Scientist: The target is a GNAT superfamily N-acetyltransferase from Armatimonas.

Target sequence: MRSLPSCRLATRNDASALAALASETFLHTWRELVPDADRAAYAAATFTTTALQADLERPTVSYLVLESETGELGGYARLSVGAAPPASLTLPQPALLDRFYLRASWHGTGAAQQLLEAVIAHALRHEVATLWLCHHPSNLRAGRFYARQGFTETGVGLPFVLAEHTYHDVILVRAIFG

Starting minibinder: EKEKKSEKKFRKLFKKYRKNERFLRLFKLVFKYLSPSSGAKYEIEDGKVRFENVDDEFYYKLYKNLKKYVKLLDF

The predicted pose of the binder on its target:
Amino acid sequence: MRSLPSCRLATRNDASALAALASETFLHTWRELVPDADRAAYAAATFTTTALQADLERPTVSYLVLESETGELGGYARLSVGAAPPASLTLPQPALLDRFYLRASWHGTGAAQQLLEAVIAHALRHEVATLWLCHHPSNLRAGRFYARQGFTETGVGLPFVLAEHTYHDVILVRAIFG
Amino acid sequence: EKEKKSEKKFRKLFKKYRKNERFLRLFKLVFKYLSPSSGAKYEIEDGKVRFENVDDEFYYKLYKNLKKYVKLLDF
């Protein structure tokens, strides 16, 4: 039985473990939507130690990680403070939550809520008032989670191109204050 | 009715954290978010806050948000 995880900011020393976690969770999450070759190529190009090191040095980008008592990373989020949505949306003091993933074994344990609470706490420290994200409707688990956490549909779509396919995400928004 | 008690609750919370820089930043952020729809304004002087154009509903929203995030941020 695993103890309750802790949540913290990732540092440069986490880049390799984070890249491995990001690759694993991406490949698993999209296994039924994205063809195997496309998924593998995207993950190999995107989730490298070097790429994560570069991201961790960007002042507007933060990674939060869930860490077990033994130091195993089980989930992560990427937050881009000040990243604006498409011009059709005007959001006060926005931040983009552009990655939010847990290992499959960590689903249903309350870990996703814990990670989002840490994201909100971090966002507040950076004077963010609105979170937005791109959601693919076929990811039913994530969709149900976001709805429970107060994210709402905007009616605005945002295409994502991966290999030769276009995936039609929708933008969800959550005001941090009520 | 519920909104009538919110000013007292807000004042108690503000007095508790008036010297806490994290709290003051949170207060300013919440106020900025709520004020465009109401025209509310504030001044802080000698650790005391004075408001303009603030009604019971504004106090309720202000207190509700502050209470929630004081708890979440573990002040």
């Amino acid at each position: 039985m695993r103890s309750l995880p802790s949540c913290r900011l990732a540092t440069r020393n986490d880049a390799s473990a984070l890249a491995a976690l990001a690759s694993e969770t991406f490949l698993h999450t999209w296994r039924e939507l994205v063809p195997d070759a496309d998924r593998a190529a995207y993950a190999a190009a995107t989730f490298t130690t070097t790429a994560l090191q570069a991201d961790l040095e960007r002042p507007t980008v933060s990674y939060l990680v869930l860490e077990s008592e033994t130091g195993e990373l089980g989930g992560y989020a990427r937050l881009s403070v000040g990243a604006a949505p498409p011009a059709s949306l005007t959001l006060p003091q926005p931040a983009l939550l552009d990655r939010f993933y847990l290992r499959a074994s960590w689903h249903g344990t309350g870990a996703a809520q814990q990670l989002l609470e840490a994201v909100i706490a971090h966002a507040l420290r950076h004077e963010v008032a609105t979170l937005w994200l791109c959601h693919h409707p076929s990811n039913l688990r994530a969709g149900r989670f976001y709805a429970r956490q107060g994210f709402t549909e905007t009616g605005v779509g945002l295409p994502f191109v991966l290999a030769e396919h276009t995936y039609h995400d929708v933008i969800l928004v959550r005001a941090i204050f009520g | 009715e519920k909104e009538k008690k919110s000013e007292k609750k807000f004042r108690k919370l503000f007095k508790k954290y008036r010297k806490n820089e994290r709290f003051l930043r949170l207060f300013k952020l919440v106020f900025k978010y709520l004020s465009p729809s109401s025209g509310a304004k504030y001044e802080i002087e000698d650790g005391k806050v004075r408001f303009e154009n603030v009604d019971d509903e504004f106090y309720y929203k202000l207190y509700k948000n502050l209470k929630k995030y004081v708890k979440l941020l573990d002040f």

Every structure and binding verdict here comes from computation rather than experiment.

Explain what the binder change L34F does to binding.

Colleague: It enhances predicted binding. In the binder's second helix, Leu34 only grazes target Gly178, whereas Phe34 rests against target Phe177, so pairing aromatic rings may help. Binder Lys64 also gains a hydrogen bond to the target's Gly178 backbone. This candidate becomes the reference, the design that changes are made to and judged against.

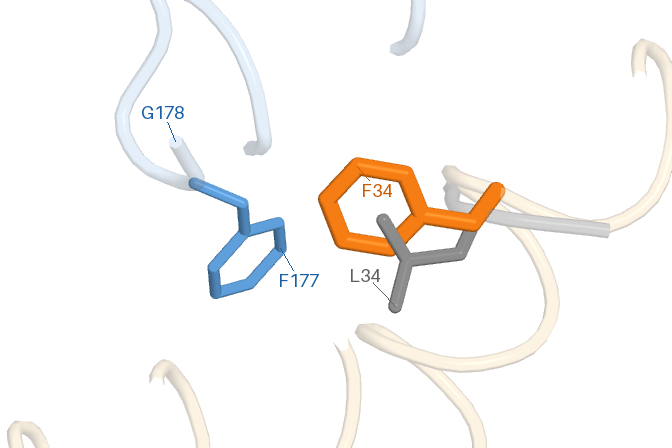
L34F beside target Phe177 and Gly178, with the old side chain gray, the new one orange and target residues blue. Each close-up shows one of several predicted models, with close polar atoms joined by dashes; only those that persist from model to model count as bonds in the text.

Scientist: Claim: L73E makes a better binder than the reference. Agree or disagree?

Colleague: Disagree; it is predicted to bind far worse. Leu73, in the binder's third helix, lies against target Ala121. With glutamate, the binder cannot be placed reliably, perhaps because burying a charge against a nonpolar surface is costly. Leu73 stays.

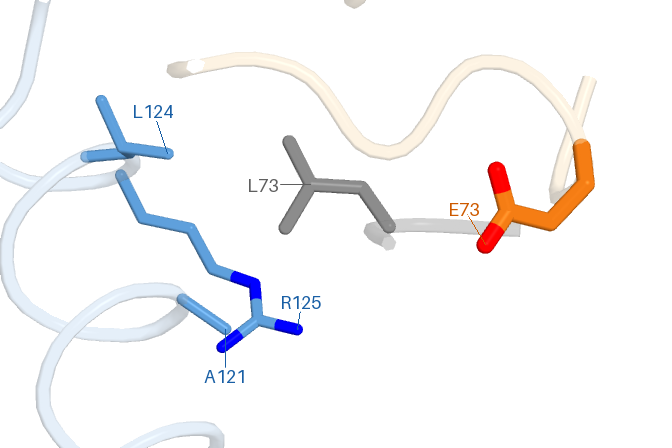
L73E overlaid on the reference pose, near target Ala121, Leu124 and Arg125.

Scientist: Does combining R22E, Y42M and D74G improve binding?

Colleague: Yes, a predicted improvement. In the reference's second helix, Arg22 has no stable target partner, while Glu22 forms a salt bridge with target Arg125. Binder positions 42, in the first strand, and 74, in a loop, make no lasting contact before or after. Binder Leu72 gains contact with target Ala121 and binder Leu73 with target Arg125, though Lys64 loses its hydrogen bond. Charge pairing plausibly helps, but no change is isolated. All three enter the reference.

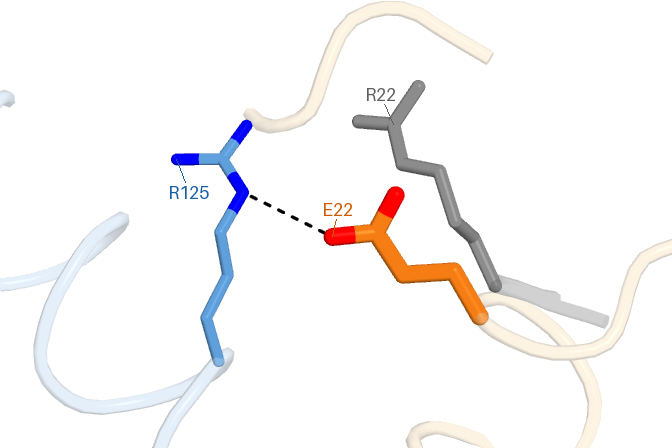
R22E beside target Arg125.

Scientist: Explain what F51L does to binding.

Colleague: It leaves predicted binding about the same. Neither side chain at this position in the binder's second strand steadily engages the target. The reference keeps Phe51.

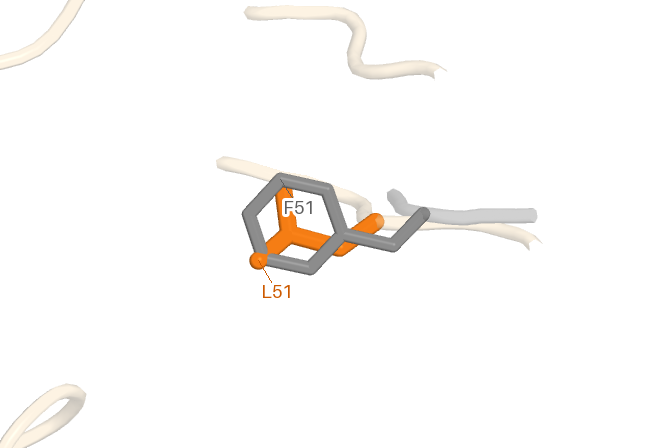
F51L, with no target residue near enough to draw.

Scientist: Claim: the candidate with L26S, Y33Q and L73N binds better than the reference. Agree or disagree?

Colleague: Disagree; modelled binding is far worse. In the binder's second helix, Leu26 meets target Phe177, and Tyr33 meets target Pro92, Ala129 and Phe177. Binder Leu73 contacts target Ala121 and Arg125, with a backbone hydrogen bond to the latter. The candidate has no dependable placement. Swapping hydrophobic surface for polar groups probably hurts, though the blame cannot be divided. The reference stands.

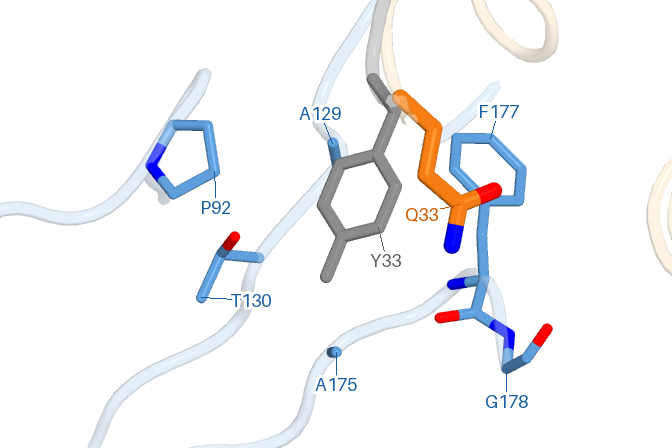
Y33Q overlaid on the reference pose, near target Pro92, Ala129 and Phe177.

Scientist: Does L29M represent an improvement in binding?

Colleague: No; predicted binding is neither better nor worse. Leu29, in the binder's second helix, touches target Glu127 and Phe177, and methionine also reaches target Leu124. Binder Lys64 regains its hydrogen bond, but the binder loses Glu22's salt bridge, Tyr33's contact with target Pro92 and Leu73's packing against target Arg125. Gains and losses may cancel. Leu29 stays.

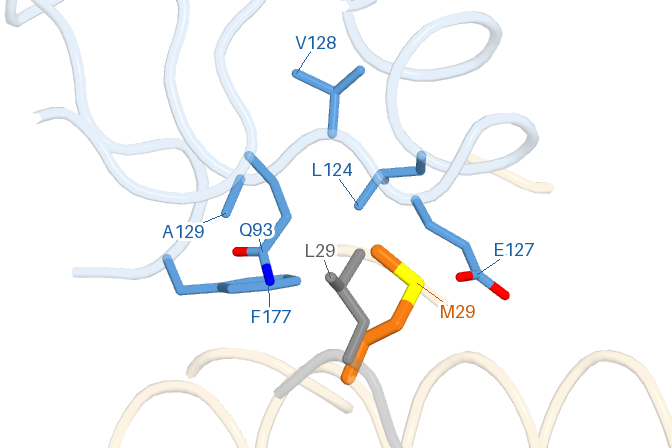
L29M near target Leu124, Glu127 and Phe177.

Scientist: Explain what F34I does to binding.

Colleague: It impairs predicted binding. Binder Phe34 sits against target Phe177, which isoleucine only brushes, and target Arg125 loses its salt bridge to binder Glu22 and its packing with binder Leu73. Since leucine also does less well here, the ring's reach seems to matter beyond simple hydrophobicity. Phe34 stays.

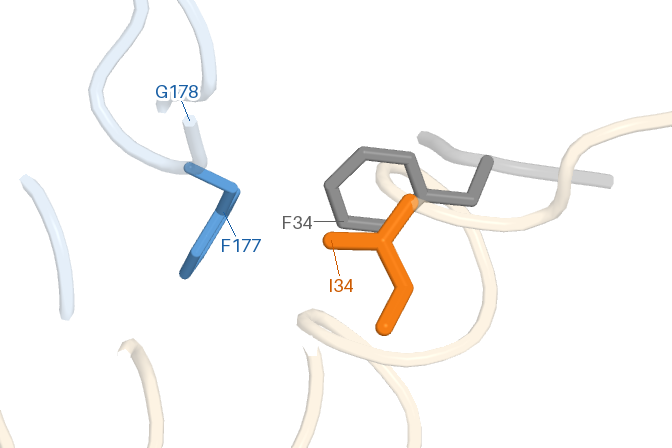
F34I beside target Phe177 and Gly178.

Scientist: Claim: Y69W makes a better binder than the reference. Agree or disagree?

Colleague: Disagree; it is expected to bind far worse. Tyr69, in the binder's third helix, nestles against target Leu124, Ile176 and Phe177 and hydrogen-bonds to Ile176's backbone. Tryptophan keeps that packing and adds target Ile120, but loses the bond. Binder Leu72 and Leu73 also lose contacts, suggesting that the bulkier ring disturbs its neighbours. Tyr69 stays.

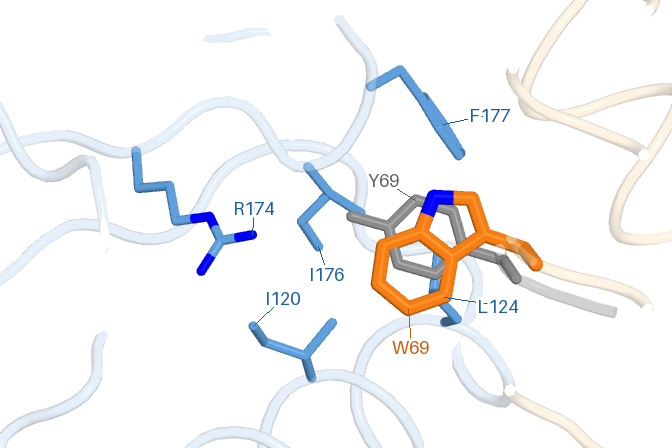
Y69W among target Ile120, Leu124, Ile176 and Phe177.

Scientist: Does L26M improve binding to the target?

Colleague: No, a large predicted regression. Binder Leu26 leans on target Phe177, whereas Met26 holds no steady contact, and binder Leu73 stops packing against target Arg125. Leucine's branched shape may fit where flexible methionine cannot settle. The reference keeps Leu26.

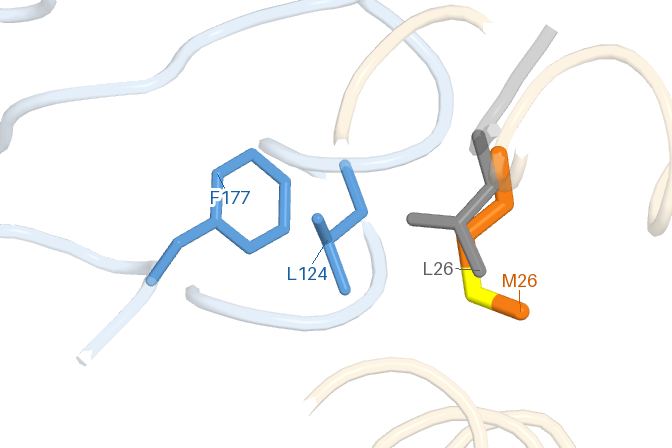
L26M near target Leu124 and Phe177.

Scientist: Explain what Y69F does to binding.

Colleague: It greatly impairs predicted binding. Binder Phe69 still meets target Leu124, Ile176 and Phe177, but lacks the hydroxyl that bonds to Ile176's backbone. Binder Arg25 gains a salt bridge with target Glu127, while binder Tyr33 loses target Pro92. Both phenylalanine and tryptophan keep the packing and forfeit the hydrogen bond, which suggests that the bond is important. Tyr69 stays.

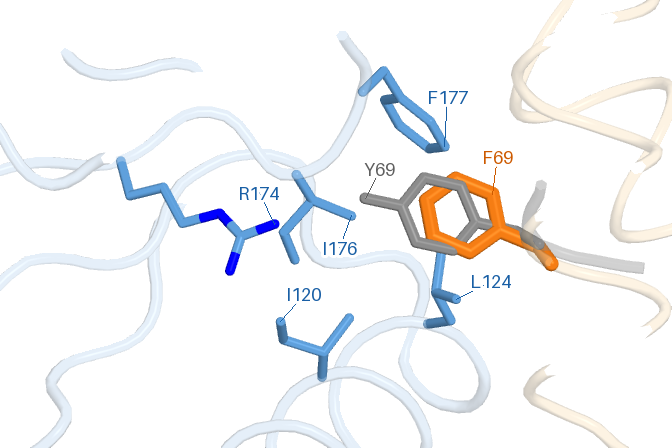
Y69F among target Leu124, Ile176 and Phe177.

Scientist: Claim: V30Q, K32Q and Y69F together bind better than the reference. Agree or disagree?

Colleague: Disagree; computed binding is far worse. In the binder's second helix, Val30 contacts target Phe177. Gln30 keeps that, adds target Ile176 and hydrogen-bonds to the target's Val128 backbone. Binder Lys32 skims target Gln93, while Gln32 has no stable partner. Binder Phe69 loses both the bond and the packing with target Ile176.

The binder also shifts. Its Arg25, Phe27 and Tyr33 pick up target Glu127, Phe177 and Gln93 respectively, but its Leu29 and Tyr33 leave Phe177, and its Leu73 leaves target Ala121. Y69F alone already does great harm, so the other changes' effects are unclear. None is kept.

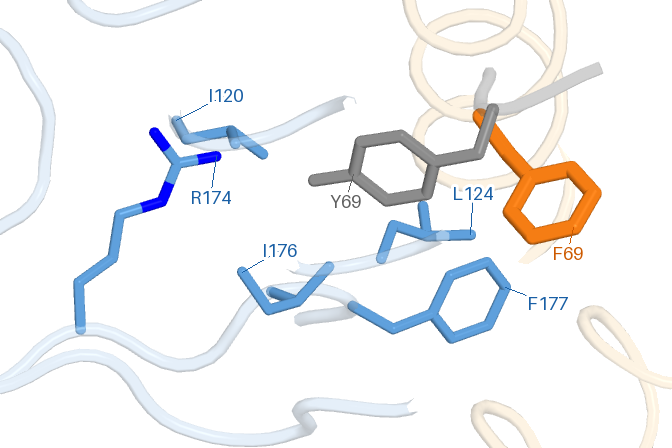
Y69F in this candidate, near target Leu124, Ile176 and Phe177.

Scientist: Does E3Y represent an improvement in binding?

Colleague: No; predicted binding is about equal. This binder loop position has no persistent target contact with either side chain. Glu3 stays.

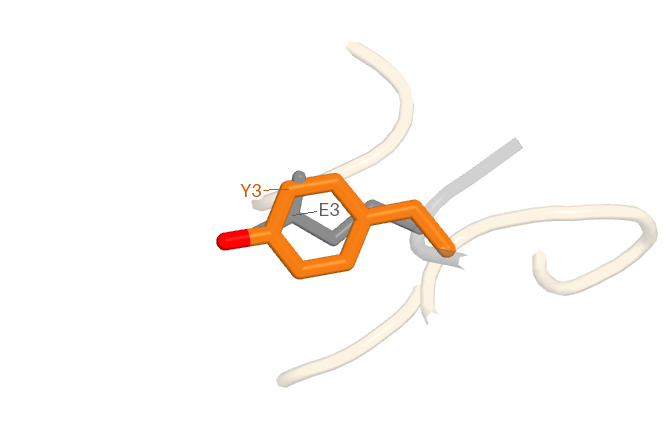
E3Y, with no target residue within drawing range.

Scientist: Explain what V30L does to binding.

Colleague: It impairs modelled binding. Both valine and leucine at this binder position touch target Phe177, so the contacts don't explain the drop. The reference keeps Val30.

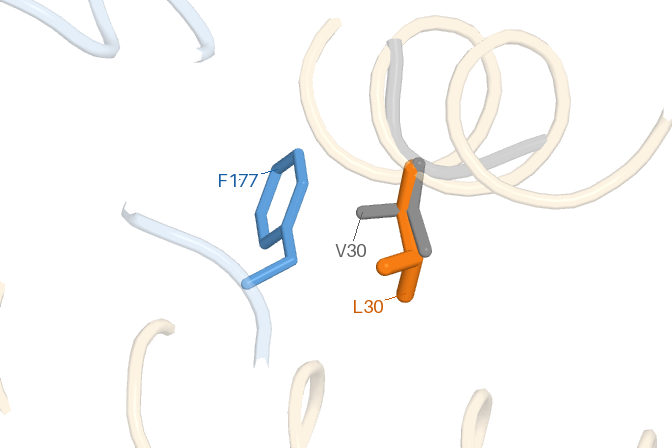
V30L beside target Phe177.

Scientist: Claim: the candidate with V30E, K64A and L72Y binds better than the reference. Agree or disagree?

Colleague: Disagree; it is predicted to bind far worse. Binder Val30 adjoins target Phe177. In the binder's third helix, Lys64 just reaches target Gly178, and Leu72 lies across target Glu117, Ile120 and Ala121. The candidate's position on the target is uncertain. A charge beside Phe177 or a bulky ring against the target's helix could be responsible, but neither is tested alone. The reference stands.

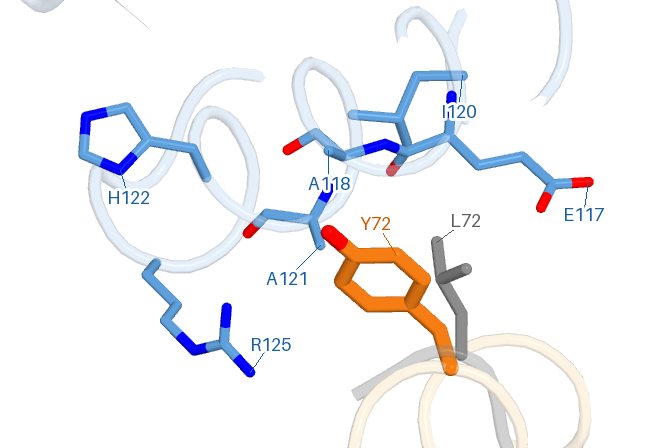
L72Y overlaid on the reference pose, near target Glu117, Ile120 and Ala121.

Scientist: Does combining N65Q, Y69F and L73Q improve binding?

Colleague: No, a large predicted regression. Asn65, in the binder's third helix, touches target Phe177 and hydrogen-bonds to the target's Gly178 backbone. Binder Tyr69 bonds to target Ile176, and binder Leu73 covers target Ala121 and Arg125. No trustworthy arrangement emerges for the candidate. Y69F could account for the loss by itself, so the other changes cannot be judged separately. None is kept.

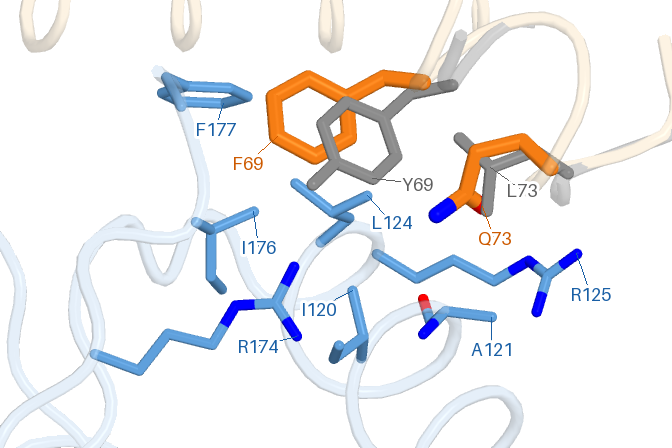
Y69F and L73Q overlaid on the reference pose, near target Ala121, Arg125, Ile176 and Phe177.

Scientist: Which design is best overall?

Colleague: The one carrying L34F, R22E, Y42M and D74G. It is predicted to bind far better than the starting design, with a confidently modelled interface.

Final sequence: EKEKKSEKKFRKLFKKYRKNEEFLRLFKLVFKYFSPSSGAKMEIEDGKVRFENVDDEFYYKLYKNLKKYVKLLGF

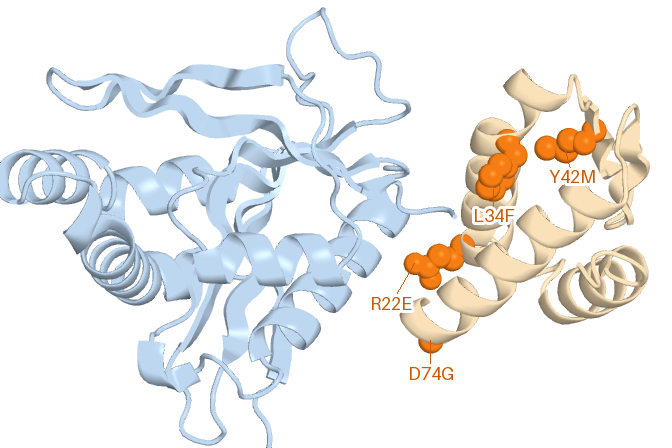
The final complex, with the target pale blue, the binder pale orange and side chains that differ from the start as orange spheres.

Scientist: What does this target want from a binder?

Colleague: The predictions favor a fitted hydrophobic cradle around target Phe177, formed by binder Leu26, Leu29, Val30, Tyr33 and an aromatic Phe34. They favor binder Tyr69, whose ring packs while its hydroxyl bonds to the target's Ile176 backbone. Binder Asn65 also bonds to the target's backbone, and nonpolar Leu72 and Leu73 cover the target helix around Ala121. An acidic binder residue at 22 suits target Arg125, though its own contribution is unproven.

In the binder, they argue against phenylalanine or tryptophan at 69, glutamate at 73, and making several hydrophobic contact residues polar at once. Even swaps among nonpolar residues need care: methionine is tolerated at 29, but methionine at 26, leucine at 30 and isoleucine at 34 all weaken predicted binding.